Substitutions in a minibinder against a Pseudomonas conjugative element protein

The binder covers a surface of helices, strands and loops on a Pseudomonas integrating conjugative element protein, of which the sequence shown may be one domain. The two helices of the 72-residue binder lie mainly against the helical part, while a short binder strand pairs with a target strand. Every structure here, and every gain, loss or tie, is estimated by computation and not measured.

Target sequence: MCALRRFFTVMSFLTMTVLFPASHPHAADRSSSGSDGKVVVYTTSQIALTHVPAGVTIISLDRLREIEAQMSKGLPANARQATLIIQQRMKTPEWLQLQSQLRDASDGVAQAKVAGIQKLPAVTVDNTYVVYGVANVTAALQQIEHARARQ

Starting binder sequence: MRIYIVIIGALMIAEIFGIDDEELFDDLYDFFENFFDDLDDFINERLNDDFGEIKFGKVGDKNPDNFVEIDD

Folding the sequences together gives this model.
């Protein structure tokens, strides 16, 4: 009985938190003026994107690990001691910036999962069309335009 | 992994909602542990699924048969 009530309570909290953003991504809203399309690229830091036009939103899925490494710098191996130090760090102005970055990175992961991204890198247009396997973003956009014209 | 990122996630949620209940915190911890394990799997599967093919299709379509190979 208590376990079921706890689970429901946790799920309620999490639906209102950073890990369940029901809203669309709110990163800098940049419209591509060249095509009326919204271009979003899903990638990682290990992929070298090339020919990235202005106005493209880039979502790096491994950004969470980078932010976590910054947040956990110098923490001891003991989990209880690390928790106490993290709680102290959470009160600093530097933490507020990292927390905002972590929230934005988490939104990016949720967006990739909702979009059903199957491979990286992925170039999408209008949350409708996707091209996989092309790191040259301009070339990927041309491939989408050509493929759309044949439909 | 990453005992620290799990701790950080659980602490952030606990502070936002004022959670002091140890059982609720343990549930948050377990949730974040599973979340980050799933994230690692999500990324690694998509990095290692490279057959050198350029594929075109629709966002959200999970059926590989609906994707069209294209030339660069």
């Amino acid at each position: 009985m208590c376990a079921l009530r706890r689970f429901f309570t946790v799920m309620s909290f999490l639906t209102m938190t950073v890990l369940f953003p029901a809203s669309h991504p709110h990163a800098a809203d940049r419209s591509s003026s060249g095509s009326d399309g919204k271009v979003v690229v899903y990638t990682t830091s290990q992929i070298a994107l090339t020919h990235v036009p202005a106005g493209v939103t880039i979502i790096s899925l491994d950004r969470l690990r980078e932010i976590e490494a910054q947040m956990s710098k110098g923490l001891p191996a003991n989990a209880r001691q690390a928790t106490l130090i993290i709680q102290q760090r959470m009160k600093t102005p530097e933490w507020l910036q990292l927390q905002s970055q972590l929230r934005d990175a988490s939104d990016g992961v949720a967006q990739a999962k909702v979009a059903g991204i199957q491979k990286l890198p992925a170039v999408t247009v209008d949350n409708t069309y996707v091209v996989y396997g092309v790191a040259n973003v301009t070339a990927a956009l041309q491939q989408i335009e050509h493929a759309r014209a044949r439909q | 992994m990453r005992i620290y990122i799990v701790i950080i996630g659980a602490l952030m949620i606990a502070e936002i909602f004022g959670i002091d209940d140890e059982e609720l915190f343990d549930d948050l911890y377990d949730f974040f542990e599973n979340f980050f394990d799933d994230l690692d799997d999500f990324i690694n599967e998509r990095l290692n699924d490279d057959f050198g093919e350029i594929k075109f299709g629709k966002v959200g379509d999970k059926n590989p048969d609906n994707f069209v190979e294209i030339d660069d």

Each mutant carries substitutions in the binder and is compared with the baseline, the best design up to that point.

Leu28→Asp, in the second helix, is predicted to be neutral. The leucine only grazes target Val10, and the aspartate rests against target Thr9. The position seems to contribute little, and the baseline stays.

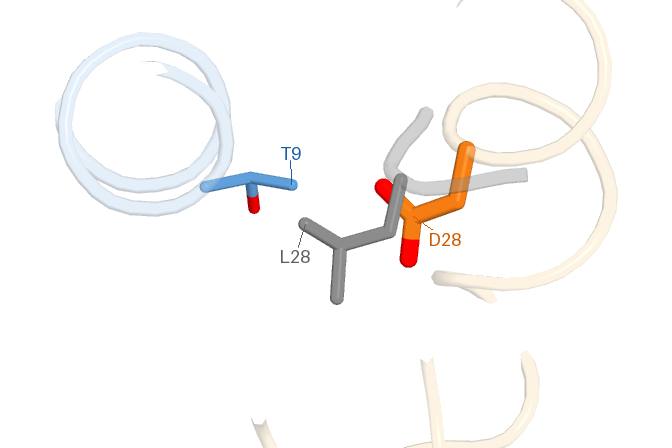
Leu28→Asp beside target Thr9, with the old binder overlaid on the new pose, the old side chain gray, the new one orange and target residues blue. Only one of the repeated predictions is pictured each time, with dashes for its possible hydrogen bonds; the text counts only contacts that most of the models share.

Leu24→Glu/Phe42→Tyr comes out ahead in the prediction and becomes the baseline. Leu24 touched target Arg6 and Thr9, whereas glutamate offers Arg6 an opposite charge and forms a salt bridge. Tyr42 keeps the phenylalanine's contact with target Lys113 but leaves Leu61 and Ala112. Either substitution could account for the gain.

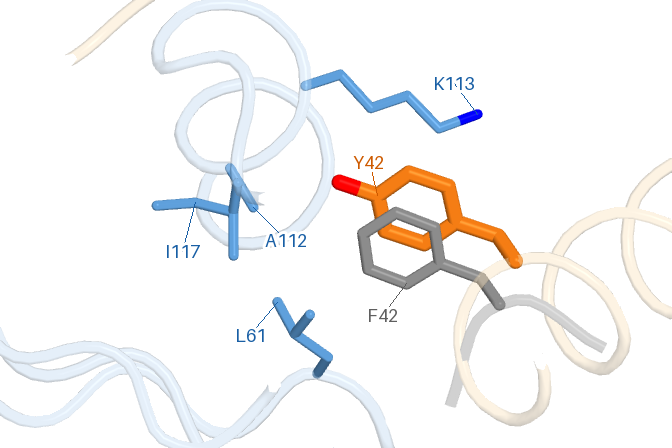
Phe42→Tyr with target Leu61, Ala112, Lys113 and Ile117.

Glu24→Leu/Val59→Ala scores below the baseline and is dropped. The salt bridge to target Arg6 disappears. In the loop after the binder strand, alanine keeps the backbone hydrogen bond to target Thr128 but cannot reach Ala115, Thr124 or Tyr129 as valine did. Both losses may matter.

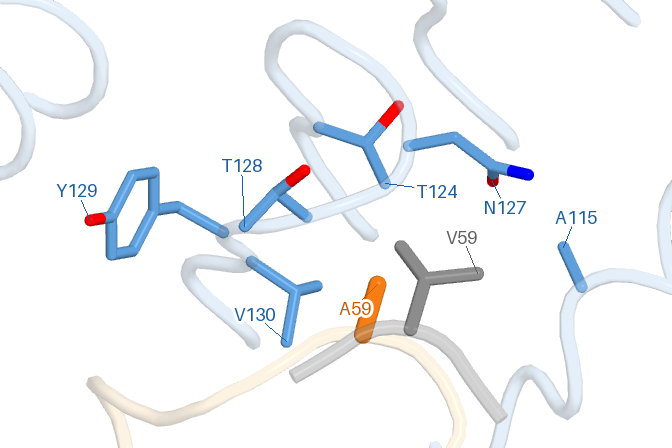
Val59→Ala with target Ala115, Thr124 and Asn127 through Val130.

Leu11→Phe/Gly57→Glu comes out far behind in the prediction. In the baseline, Leu11 of the first helix nestles among target Thr83, Ile86, Gln87 and Met90, and Gly57 pairs with the backbone of target Val130. The mutant cannot be placed reliably, so crowding at either site is only a guess.

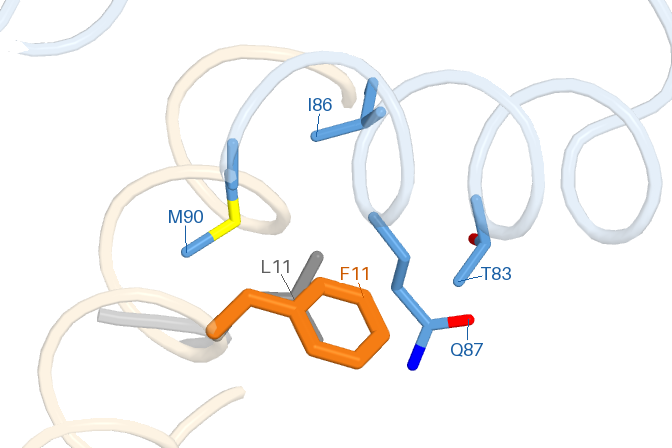
Leu11→Phe with target Thr83, Ile86, Gln87 and Met90.

Gly57→Ala is predicted to be advantageous and joins the baseline. The backbone hydrogen bond to target Val130 persists, while binder Lys55 gains side-chain contact with target Tyr132 and binder Val59 with Val130, though some neighboring contacts lapse. Alanine is less flexible than glycine and may steady the strand with little added bulk.

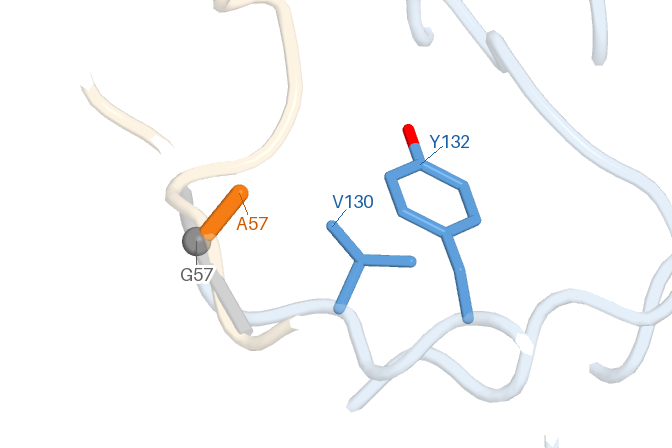
Gly57→Ala with target Val130 and Tyr132.

Phe56→Ile/Lys62→Pro scores far below the baseline. The phenylalanine ring lay against target Tyr129, Ile144 and Ala147; isoleucine keeps only Ala147 of these and meets Val131 and Gln143 instead. Proline gives up the lysine's contact with target Gln118. Lost aromatic packing and a constrained loop are both plausible causes.

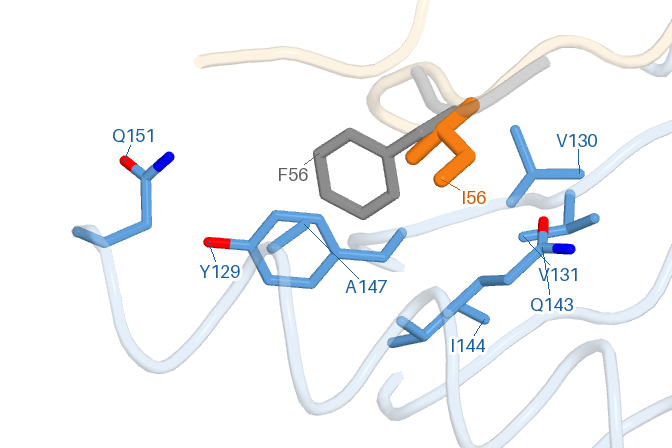
Phe56→Ile with target Tyr129, Val131, Gln143, Ile144 and Ala147.

Lys55→Gly is predicted to be severely damaging. The backbone hydrogen bond to target Tyr132 survives, but no side chain remains to lie along its ring, and binder Leu47, Asp49 and Lys62 lose contacts with the target's Gln118–Leu120 loop. Glycine probably loosens the strand as well.

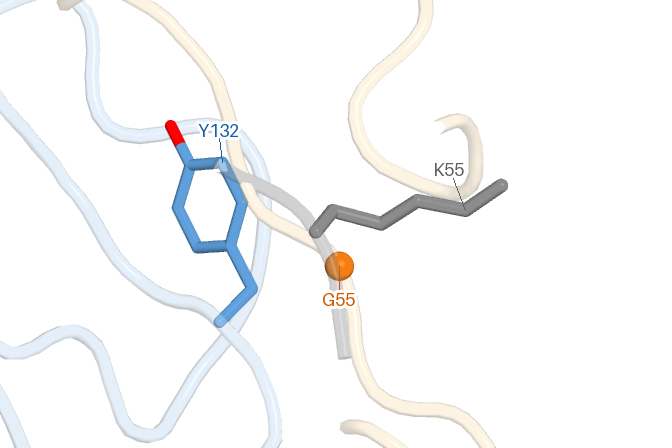
Lys55→Gly with target Tyr132.

With Arg2→Lys/Lys58→Pro, the prediction falls far behind the baseline. Position 2 is marginal with either residue, but Pro58 only skims target Thr128 to Val130, where lysine leaned on Tyr129. Binder Ile3 and Tyr4 also lose their backbone hydrogen bonds to target Glu68. Proline suits strands poorly and is the likelier cause, although it is not tested alone.

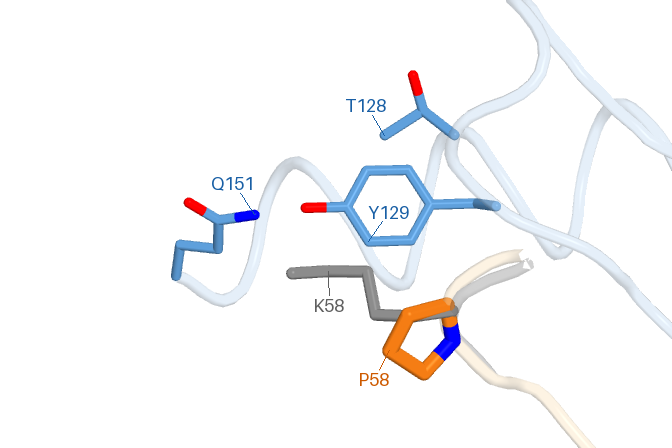
Lys58→Pro with target Thr128, Tyr129 and Gln151.

Val59→Gly also scores far below the baseline. Valine fills a site formed by target Ala115, Thr124 and Asn127 through Val130, and bonds to the Thr128 backbone. Glycine holds none of this and the binder shifts, suggesting that the compact, branched side chain anchors the pose.

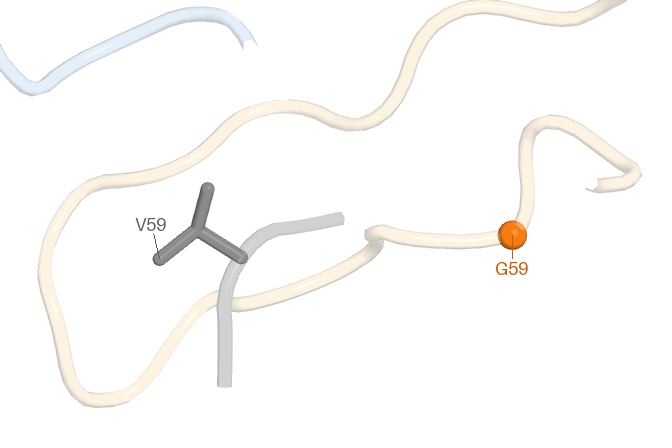
Val59→Gly, with the old binder overlaid on the new pose and no target residue near enough to draw.

Ile5→Thr/Asn44→Asp is predicted to be damaging. Threonine still touches target Glu68, but the backbone hydrogen bonds to that residue from binder positions 3 to 5 are lost. Position 44 has no lasting target contact either way. A disturbed start of the first helix may be responsible.

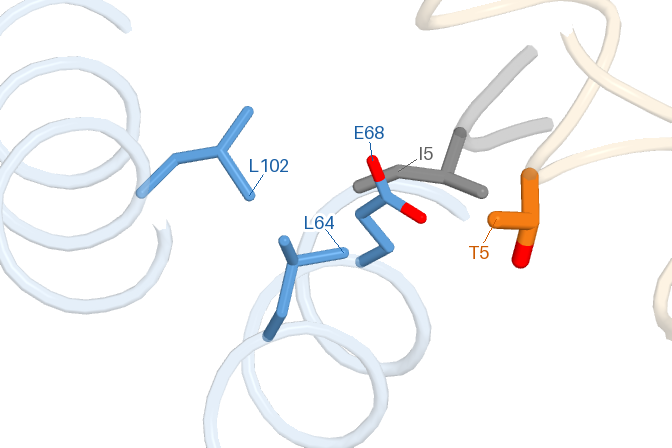
Ile5→Thr with target Leu64, Glu68 and Leu102.

Asp49→Asn/Lys55→Gly comes out behind in the prediction. Neutral asparagine trades the aspartate's salt bridge with target Lys119 for a hydrogen bond to the Gln118 backbone, and Gly55 again keeps only its backbone link to target Tyr132. The loss is smaller than with Gly55 alone, so Asn49 may partly compensate.

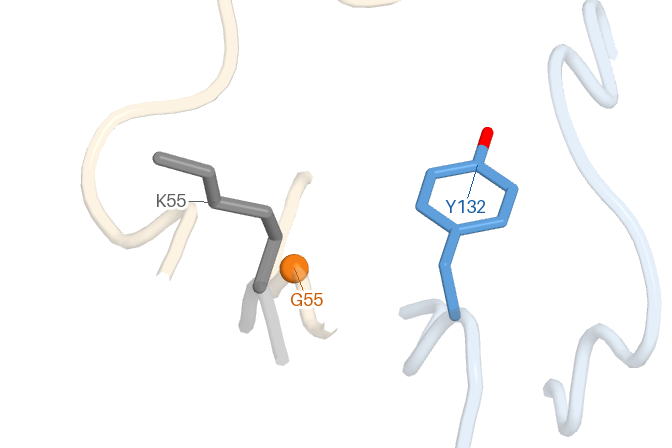
Lys55→Gly with target Tyr132.

Leu11→Asn/Lys55→Gly scores far below the baseline. Asparagine hydrogen-bonds to target Gln87 and still touches Met90, but abandons the leucine's contacts with Thr83 and Ile86. Since Gly55 alone produces a large drop, the cost of a polar residue at position 11 is uncertain.

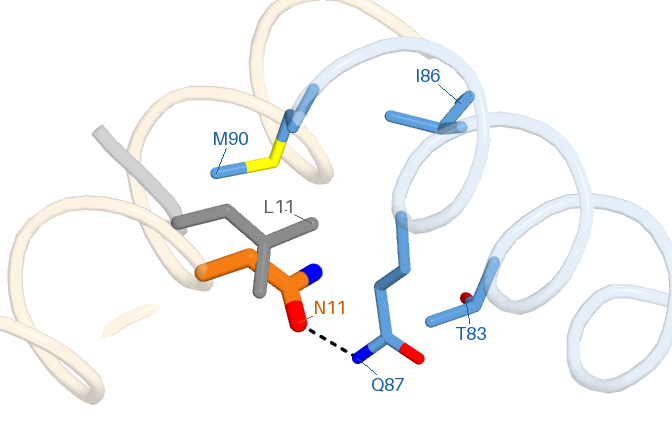
Leu11→Asn with target Thr83, Ile86, Gln87 and Met90.

For Lys55→Gly/Phe67→Tyr, the predicted damage is large. Binder Phe67 sits against target Gln118 and Tyr132 in the baseline, so both substitutions affect partners of the same tyrosine. No dependable binding pose emerges, and the effect of the added hydroxyl cannot be read.

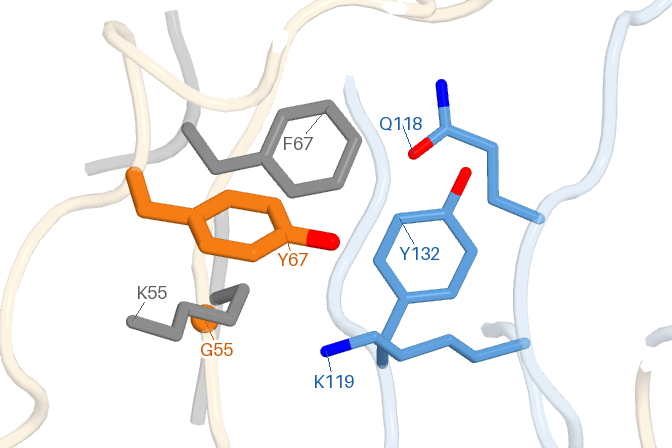
Lys55→Gly/Phe67→Tyr with target Gln118, Lys119 and Tyr132.

Lys55→Phe/Val59→Tyr lands far behind in the prediction. Phe55 touches target Lys119 and Tyr132, but Tyr59 leaves the valine's site and merely brushes target Tyr129. Backbone hydrogen bonds from binder positions 55, 57, 59 and 60 vanish, as though the added bulk pries the strands apart.

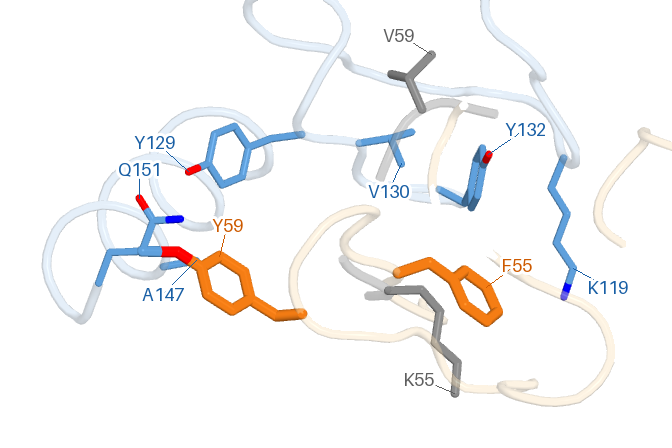
Lys55→Phe/Val59→Tyr with target Lys119, Tyr129, Val130 and Tyr132, the old binder overlaid on the new pose.

Lys62→His/Phe67→Asn is predicted to be heavily damaging. Both original loop residues touched target Gln118, and the phenylalanine also met Tyr132. Neither replacement stays in contact with the target. This patch may need the reach of lysine, the broad face of phenylalanine, or both.

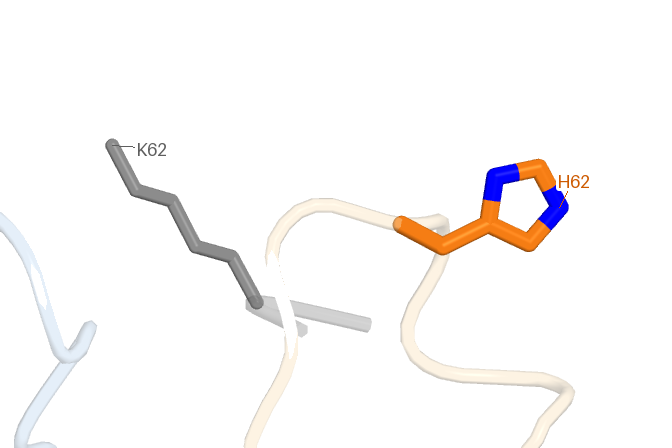
Lys62→His, with the old binder overlaid on the new pose and no target residue near enough to draw.

Lys58→Trp scores below the baseline. Where lysine lay along target Tyr129, the large ring meets Val130 and Tyr132. The pose shifts, binder Lys55 loses its hold on Tyr132 and binder Ile54 leaves target Val134. Tryptophan appears to find its contacts at the expense of the strand pairing.

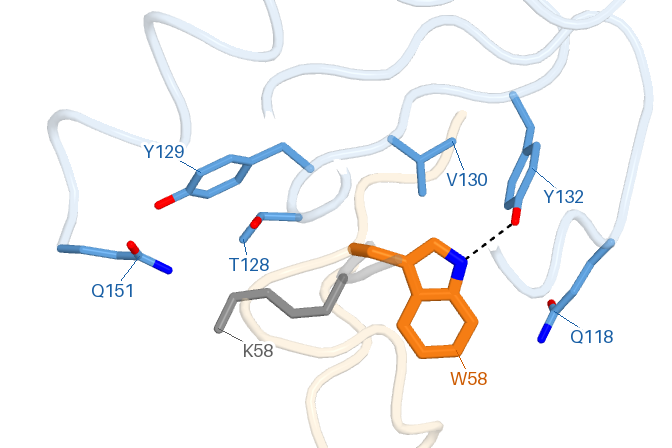
Lys58→Trp with target Gln118, Thr128, Tyr129, Val130 and Tyr132.

Gly9→Phe/Ile54→Pro comes out ahead in the prediction and becomes the baseline. Glycine had no steady contact, while phenylalanine reaches from the first helix to hydrophobic target Leu64 and Leu102. Pro54, just before the strand, keeps the isoleucine's contact with target Val134, and binder Ile70 gains target Val131. New nonpolar packing and a stiffer approach to the strand could each help.

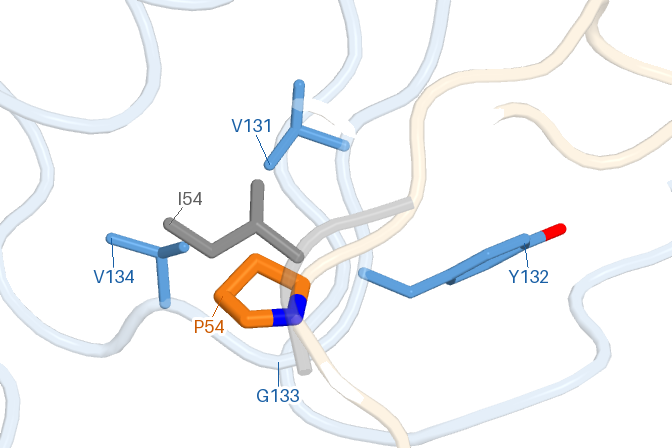
Ile54→Pro with target Val131, Tyr132, Gly133 and Val134.

The best design overall carries Gly9→Phe/Leu24→Glu/Phe42→Tyr/Ile54→Pro/Gly57→Ala. It scores far above the start and its interface is modelled with confidence, although the salt bridge from Glu24 is no longer evident.

Final binder sequence: MRIYIVIIFALMIAEIFGIDDEEEFDDLYDFFENFFDDLDDYINERLNDDFGEPKFAKVGDKNPDNFVEIDD

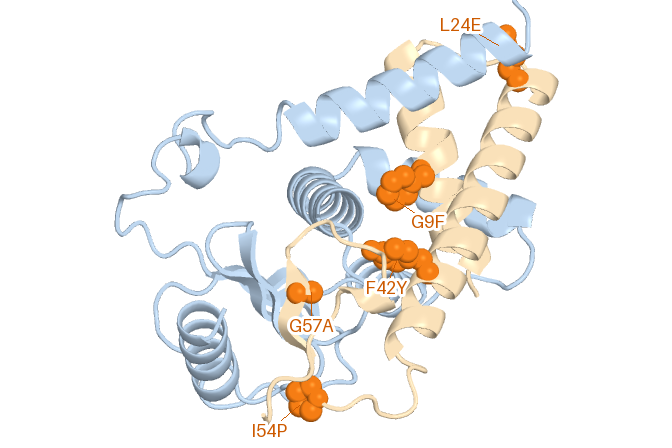
The final complex, with the target pale blue, the binder pale orange and side chains that differ from the start as orange spheres.

On the target's helices, the predictions favor a hydrophobic binder face: Tyr4 against Leu75 and Ala82, Ile8 against Met71 and Trp95, Phe9 against Leu64 and Leu102, and Leu11 against Ile86 and Met90. The best model also has the start of this helix bonded to target Glu68, binder Asp40 paired with target Arg65, and binder Arg46 holding the target's Ile117–Leu120 loop. Several of these positions are never varied, so their importance is inferred from structure alone.

Along target Thr128 to Tyr132, the predictions favor intact backbone pairing with well-fitted binder side chains: long lysines at 55 and 58, an aromatic ring at 56, a small alanine at 57 and a compact valine at 59, with Lys62 and Phe67 covering target Gln118. They argue against glycine at 55 or 59 and tryptophan at 58. Less certainly, because these appear only in paired substitutions, they also disfavor proline within the strand, a large ring at 59 and a small polar residue at 67.